Substitutions in an antibody Fv against elongation factor Tu

The target is elongation factor Tu from Kosakonia, possibly a single domain of it: MRKIYASIKLLDKENGGRASPIPPVQFRCLLLFAGVKELSAYPYDCRIFFEEGDKGVDPGEEIDNVPIAFLSPEKIFPYIQVGTSFTIRDGKIIGDGVITSIDSCI

The starting Fv, numbered sequentially along each chain: VH: QVHLQQSGAELLRPGTSVKMSCKASGYTFTNYYIGWTKQRPGHGLEWIGDIYPGYDYINYNEKFKGKATLTADKSSSTAYMQFSSLTSEDSAIYYCARTTLIDGKYLITDYWGQGTSVTVSS VL: DIILTQDELSNPVTSGESVSISCRSSKSLYHEVFLNELNWFLQRPGQSPQLLIYLASKRFSGVSDRFSGSGSGTDFTLEISRVKAEDVGVYYCQQSLYFPPTFGGGTKLEIK

Co-folded model of the target and the binder:
Amino acid sequence: MRKIYASIKLLDKENGGRASPIPPVQFRCLLLFAGVKELSAYPYDCRIFFEEGDKGVDPGEEIDNVPIAFLSPEKIFPYIQVGTSFTIRDGKIIGDGVITSIDSCI
Amino acid sequence: QVHLQQSGAELLRPGTSVKMSCKASGYTFTNYYIGWTKQRPGHGLEWIGDIYPGYDYINYNEKFKGKATLTADKSSSTAYMQFSSLTSEDSAIYYCARTTLIDGKYLITDYWGQGTSVTVSS
Amino acid sequence: DIILTQDELSNPVTSGESVSISCRSSKSLYHEVFLNELNWFLQRPGQSPQLLIYLASKRFSGVSDRFSGSGSGTDFTLEISRVKAEDVGVYYCQQSLYFPPTFGGGTKLEIK
Repeated sequence: MRKIYASIKLLDKENGGRASPIPPVQFRCLLLFAGVKELSAYPYDCRIFFEEGDKGVDPGEEIDNVPIAFLSPEKIFPYIQVGTSFTIRDGKIIGDGVITSIDSCI
Repeated sequence: QVHLQQSGAELLRPGTSVKMSCKASGYTFTNYYIGWTKQRPGHGLEWIGDIYPGYDYINYNEKFKGKATLTADKSSSTAYMQFSSLTSEDSAIYYCARTTLIDGKYLITDYWGQGTSVTVSS
Repeated sequence: DIILTQDELSNPVTSGESVSISCRSSKSLYHEVFLNELNWFLQRPGQSPQLLIYLASKRFSGVSDRFSGSGSGTDFTLEISRVKAEDVGVYYCQQSLYFPPTFGGGTKLEIK
């Protein structure tokens, strides 16, 4: 079950981010790994999923150790490592993050 | 008891717009998606989009971008869908439905409104 | 978009018989984290759709154990045992793994 854990930080509205929080649900978005040559041409579909009772993530907020699963993990996992950075996109750039741990067990 | 009450049938002219409503009761409106689905005879079901009320988190099927506009009003627990530039192909029944997490991570559509019939006459 | 294909039933069903309804996906719906996100709905005549099965095989709350779902990847089946008059309607499969969610064309169940 391949997933990553990441620390993410959202842009505030004044810097082009969302006007409202990311809701505390399964959040579909795209991650762009601009610093990873093999992955930098395209953003990749993922789901950020929050544990029950979470409040979501406010614009400008940083949240640690959120689980993220990719729809095509076989294309991504060979090229990522702890410390890999990415931007978060939902129609536009809404934030960035860094991988804090990787669970690559199939 | 979860209930989704949709607005009444609409008879409209081509080139006009329509705004239909979906009033939710029996649950916390802001904690669930409201999705919209189109049904035409012989064409089955087409997912239009959804909205997570109270958040500016709206997802559209690309086919309906620019055609459909989804909004919600937290104070009245009501979701809205507006269709613009109506044609005869927009004649359909439109359903709203609630989508929730089950087992902490699976999105399922568990309750549906009764449908709003839209007829676009020439 | 993901295409879901449902075959027509060849004949109306005799009350009390069992029936199988198929759904085939143009792309695998299995995910190692989210499993098979394939759902089944029934739309009875004049009514809105109602959820029967989620995750290919899990019955929604209050759904009779006469309904069972199976399959993985691209091929899925809804089984209905001891078919009753109340089972008449159109059965839709729906995938929710890939965006946008899509529905099969529907399979009409009639009783002779």

All structures and binding outcomes here come from computational prediction, and none is measured.

1. Problem: What does VH Y57N/VL E32F do to the starting design? Solution: It brings a large predicted loss. VH Y57 lies against target P23 and F27 and hydrogen-bonds to the R28 backbone, while VL E32 forms a salt bridge with target R2. Asparagine offers less packing surface and phenylalanine has no charge, so either could be responsible. The variant cannot be placed reliably on the target.

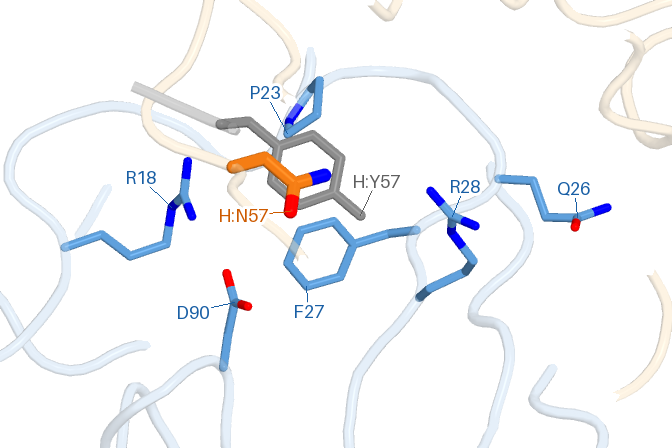
VH Y57N near target P23, F27 and R28, with the old side chain gray, the new one orange and target residues blue. Dashes in these pictures mark polar contacts in a single prediction; the discussion ignores those that don't recur across predictions.

2. Problem: How does VH Y55M/L107N fare? Solution: Computed binding goes down. VH Y55, in CDR-H2, covers the target's proline-rich stretch from P21 to P24. Methionine keeps the prolines and adds a backbone hydrogen bond to target S20, but lets go of I22. VH 107 only grazes the target with either residue, and VH Y33 loses its bond to the target Q26 backbone. Prolines stack well on aromatic rings, which may explain part of the loss.

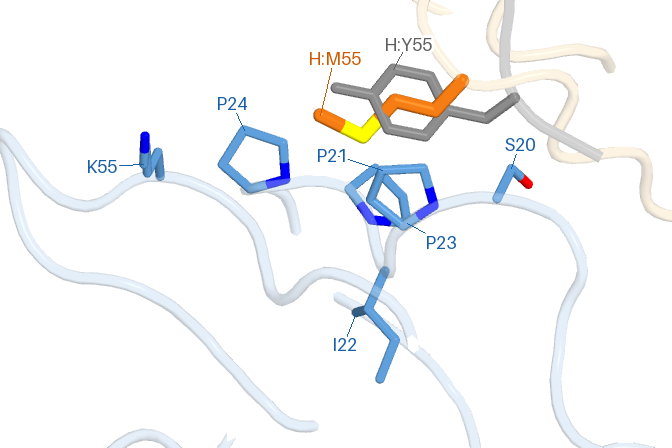
VH Y55M beside target S20 and P21 to P24.

3. Problem: What follows from VH Y52W/VL L97D? Solution: The predicted effect is strongly negative, and no dependable complex emerges. VH Y52 rests on target P23 and V25, where tryptophan may be too bulky. VL L97 bonds to target R47 through its backbone, which aspartate could also do, so any harm there might come from putting a charge in place of a nonpolar side chain.

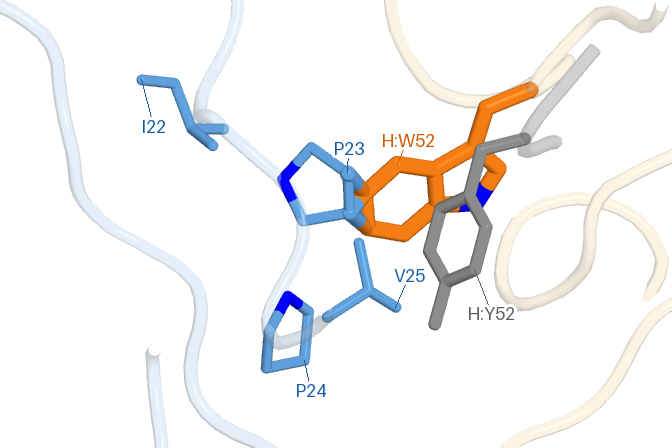
VH Y52W with target P23, P24 and V25.

4. Problem: What is the effect of VH Y57F/VL E37N? Solution: Computed binding falls steeply, leaving the binder's position uncertain. Phenylalanine keeps the VH 57 ring but lacks the hydroxyl for bonding to the target R28 backbone. Asparagine cannot maintain the salt bridge from VL E37 to target R47. Both remove a polar interaction, and their costs cannot be separated.

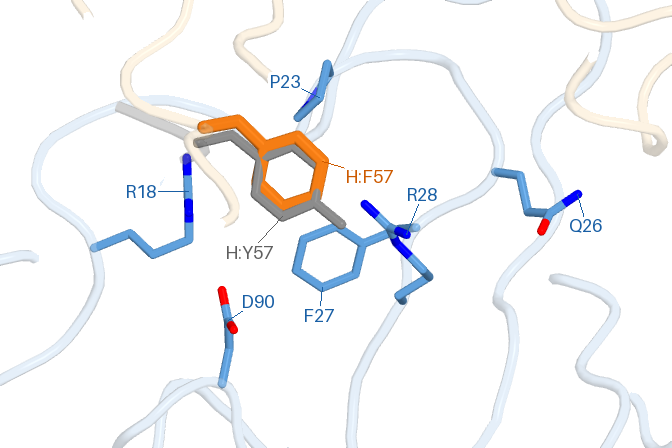
VH Y57F among target P23, F27 and R28.

5. Problem: How does VH Y55I/VL H31Y compare with the best design so far, still the starting one? Solution: It shows a large predicted loss and no trustworthy binding mode. Branched isoleucine may cover target P21 to P24 less well than a flat ring. VL H31, in CDR-L1, hydrogen-bonds to the target F70 backbone and touches L71, and the longer tyrosine could overshoot that bond.

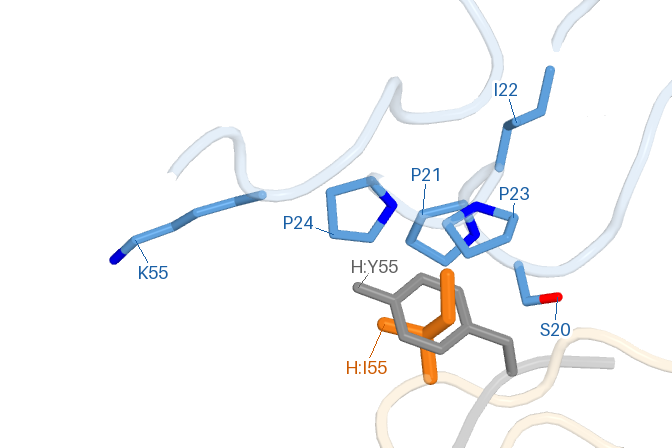
VH Y55I next to target P21 to P24.

6. Problem: What happens with VL H31Y/F34T? Solution: Computed binding drops sharply, with no clear placement on the target. Besides again replacing the histidine that bonds to target F70, this shrinks VL F34, whose ring lies among target Q26, R47, F49 and A69. Threonine would probably leave much of that surface uncovered.

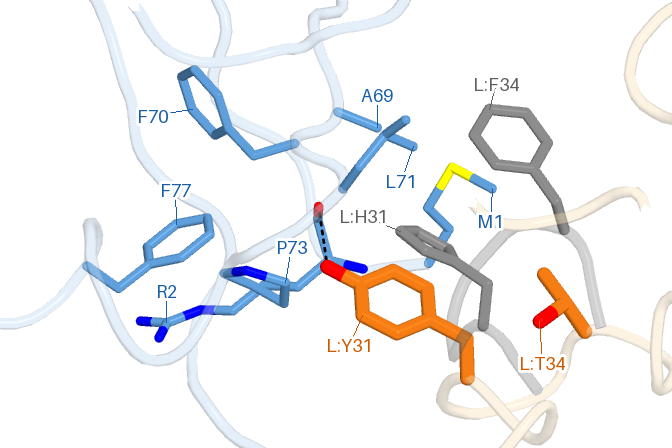
VL H31Y/F34T near target A69, F70 and L71.

7. Problem: What comes of VH Y52N/VL L97F? Solution: A large predicted loss results, and the modelled complex is unreliable. Small, polar asparagine seems a poor partner for the nonpolar target P23 and V25 that VH Y52 covers. At VL 97, in CDR-L3, a bulkier ring might displace the backbone that bonds to target R47.

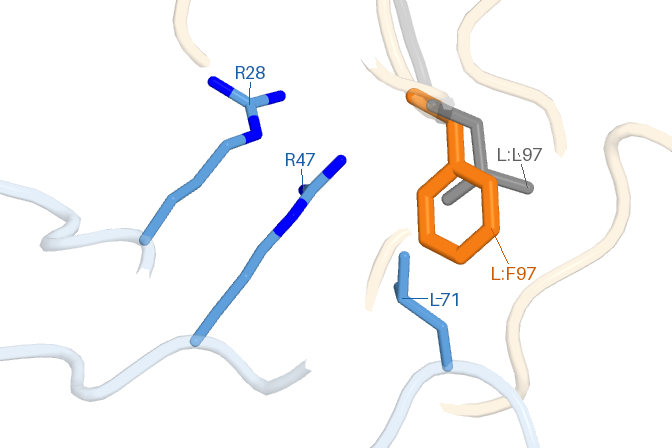
VL L97F laid onto the earlier design's pose, with target R28, R47 and L71.

8. Problem: Where does VH Y52R/VL F34M leave the design? Solution: Computed binding goes far down, and the Fv finds no convincing position. Arginine brings a charge to the site facing target P23 and V25. Methionine stays hydrophobic but lacks the flat face that VL F34 offers target R47 and F49. Losing either ring could account for the result.

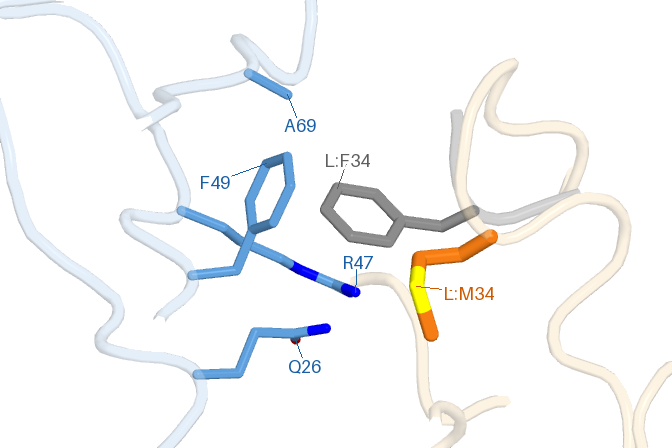
VL F34M overlaid on the earlier design's pose, beside target Q26, R47, F49 and A69.

9. Problem: What does VH Y57L/G104Y change? Solution: Computed binding stays about level, and the starting design is retained. Leucine at VH 57 still packs against target P23 and F27 but gives up the bond to the R28 backbone. In CDR-H3, where VH G104 has no lasting contact, tyrosine touches and hydrogen-bonds to target E52. A gain there may offset a loss at VH 57, or both may matter little.

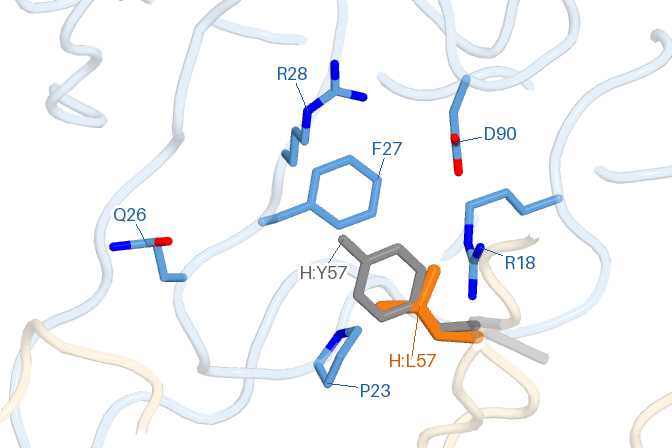
VH Y57L facing target P23, F27 and R28.

10. Problem: What is the outcome of VH Y55H/Y57T? Solution: The predicted effect is heavily negative, with no credible docking position. These tyrosines both contact target P23 and together span P21 to R28. Histidine is a smaller, more polar ring, and threonine is probably too short to preserve the packing on target F27 that leucine manages.

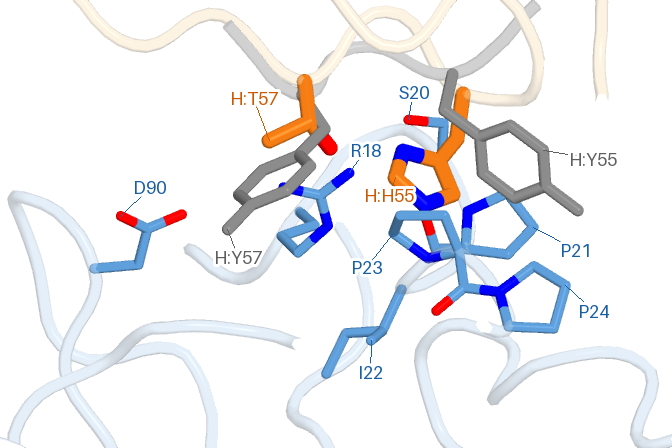
VH Y55H/Y57T laid onto the earlier design's pose, near target P21 to P24.

11. Problem: How does the Fv respond to VH Y55R/VL Y98F? Solution: Computed binding falls a long way, and its placement becomes doubtful. Arginine puts a flexible, charged chain where VH Y55 covers the target prolines. VL Y98 touches target L71, and phenylalanine should be able to do the same. That makes VH Y55R the likelier cause, though this is untested.

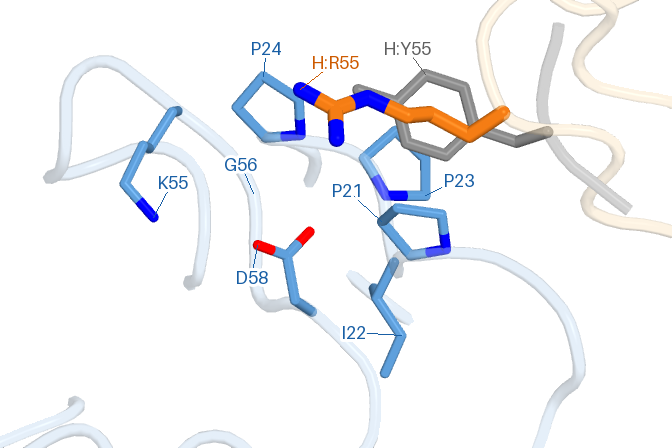
VH Y55R alongside target P21 to P24.

12. Problem: What about VH Y57T/VL Y98N? Solution: This pair gives a large predicted loss, without a reliable model of the complex. Both substitutions trade a ring for a short polar side chain, plausibly weakening the packing of VH 57 on target P23 and F27 and of VL 98 on target L71.

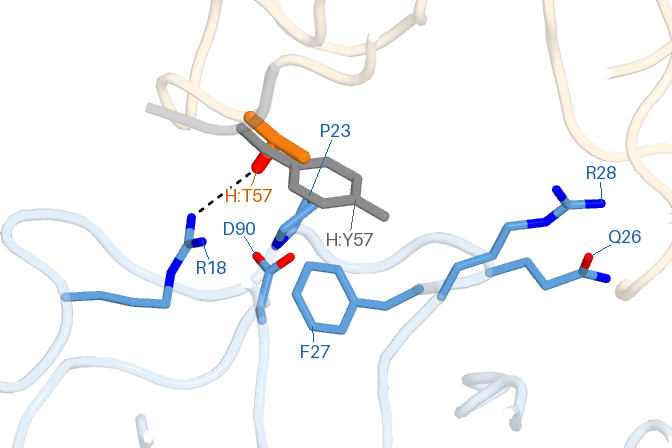
VH Y57T with target P23, F27 and R28.

13. Problem: What does VH Y52S/D56N produce? Solution: Computed binding goes down sharply, and no binding mode can be trusted. Serine is probably too small to cover target P23 and V25 as VH Y52 does. VH D56 bonds to target R18 through its backbone, which asparagine retains, although any attraction between their charges would disappear.

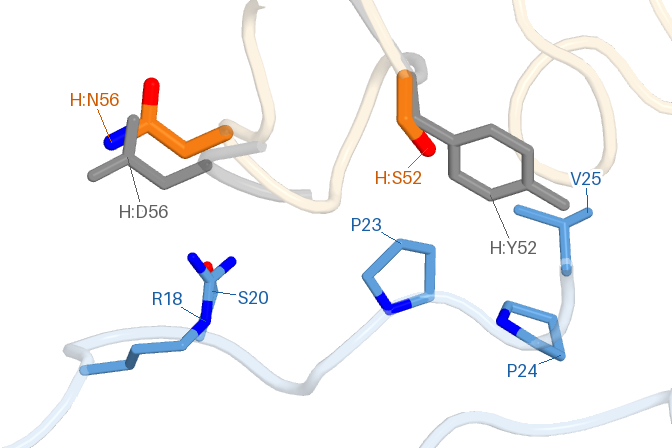
VH Y52S/D56N near target R18, P23 and V25.

14. Problem: How does VL H31A/L97M turn out? Solution: The predicted loss is large, and the Fv's position is unresolved. Alanine cannot replace the side-chain hydrogen bond from VL H31 to the target F70 backbone. Methionine looks the milder change, since VL 97 engages target R47 through its backbone, but it is not tried alone.

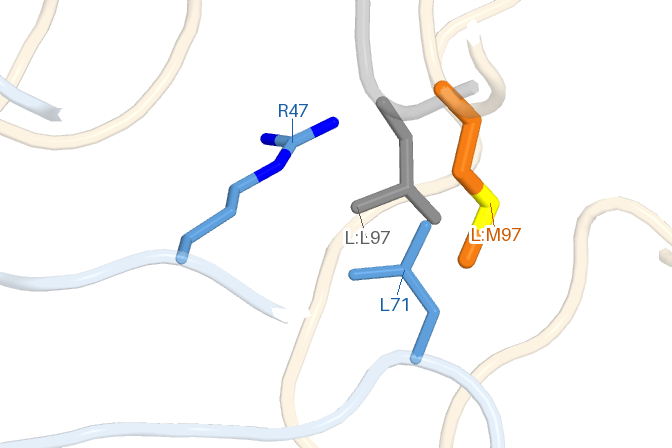
VL L97M beside target R47 and L71.

15. Problem: What results from VH T30R/VL E32D? Solution: Computed binding goes up, and this becomes the best design so far. The shorter acid at VL 32 keeps the salt bridge, backbone hydrogen bond and packing with target R2, while losing contact with M1. VH 30, in CDR-H1, makes no persistent contact as threonine or arginine. Aspartate may hold the charge pair with less flexibility, but the contacts do not explain the gain.

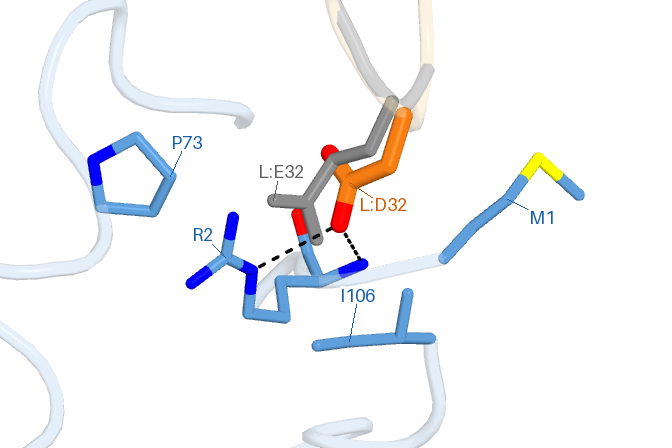
VL E32D next to target M1 and R2.

16. Problem: What does VL H31N/D32E do to this new design? Solution: The predicted effect is negative, so VL H31 and D32 stay. Asparagine preserves the bond to the target F70 backbone but loses the packing on L71, which VL F34 now touches. The restored glutamate still pairs with target R2 and also reaches P73. The result is consistent with a preference for histidine, aspartate or both.

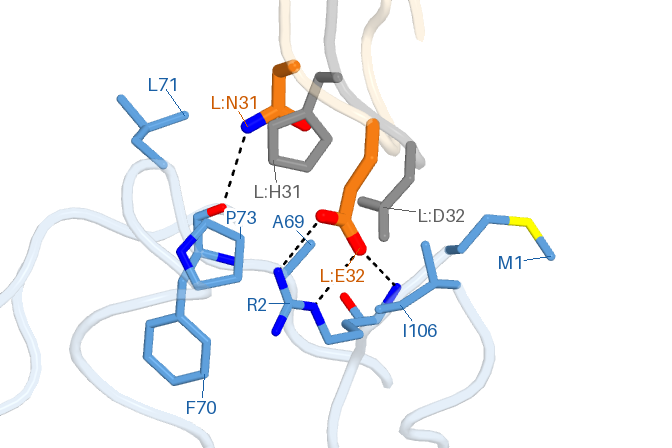
VL H31N/D32E among target R2, F70, L71 and P73.

17. Problem: How does VL F34Y/F99S perform? Solution: It yields a predicted loss and is set aside. Tyrosine at VL 34 keeps target R47, F49 and A69, reaches L71, and hydrogen-bonds to the R47 and A69 backbones. VL H31 also gains a bond to the target L71 backbone, while serine removes the faint contact of VL F99 with target R28. The added contacts do not explain the decline; burying a hydroxyl or losing the VL 99 ring may outweigh them.

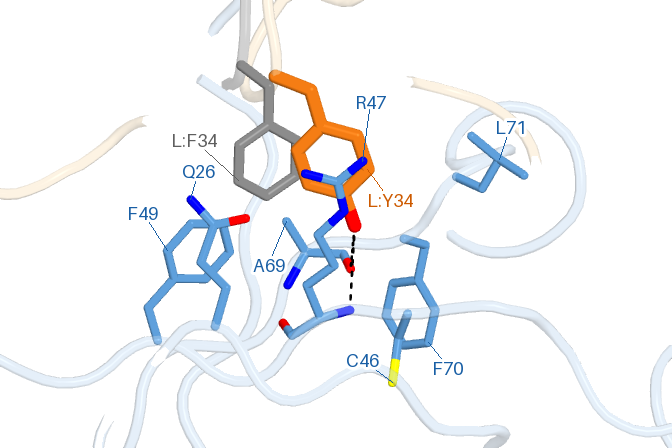
VL F34Y with target R47, F49, A69 and L71.

18. Problem: What happens with VH Y33F/L107Y? Solution: A large predicted gain makes this the best design so far. Phenylalanine at VH 33 still packs on target V25 but gives up the hydrogen bond to the Q26 backbone. Tyrosine at VH 107 takes up that bond while keeping leucine's packing on Q26, and VH Y57 now also touches V25. The bond may be better placed coming from CDR-H3, though neither substitution can be credited alone.

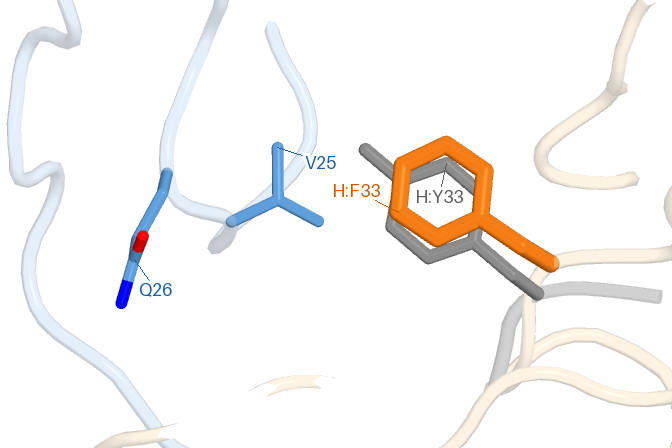
VH Y33F beside target V25 and Q26.

The best design overall carries VH T30R/Y33F/L107Y and VL E32D, with a confidently modelled interface and a large predicted gain over the start: VH: QVHLQQSGAELLRPGTSVKMSCKASGYTFRNYFIGWTKQRPGHGLEWIGDIYPGYDYINYNEKFKGKATLTADKSSSTAYMQFSSLTSEDSAIYYCARTTLIDGKYYITDYWGQGTSVTVSS VL: DIILTQDELSNPVTSGESVSISCRSSKSLYHDVFLNELNWFLQRPGQSPQLLIYLASKRFSGVSDRFSGSGSGTDFTLEISRVKAEDVGVYYCQQSLYFPPTFGGGTKLEIK

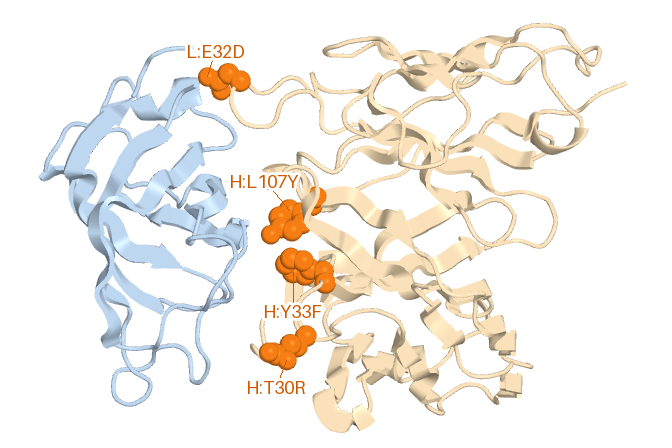
The whole final complex, with the target pale blue, the binder pale orange and side chains that differ from the start as orange spheres.

What does this target want from a binder? The predictions favor aromatic cover over target P21 to F27, supplied by VH F33, Y52, Y55 and Y57, with leucine tolerated at VH 57 alongside VH G104Y. They also favor side chains that bond to the target's backbone: VH Y107 at Q26, VH Y57 at R28 and VL H31 at F70.

On VL, the favored design pairs acids with target arginines, D32 with R2 and E37 with R47. It sets VL F34 against target R47, F49 and A69, and VL L97 and Y98 against target L71, while the backbone of VL S96 and L97 bonds to target R28 and R47.

The predictions argue against replacing VH Y52, VH Y55, VL H31, VL F34 or VL L97, putting short polar residues at VH 57, or neutralizing either acid. Extra hydrogen bonds do not guarantee a predicted gain. Because every trial changes two residues, these preferences remain inferences about individual positions.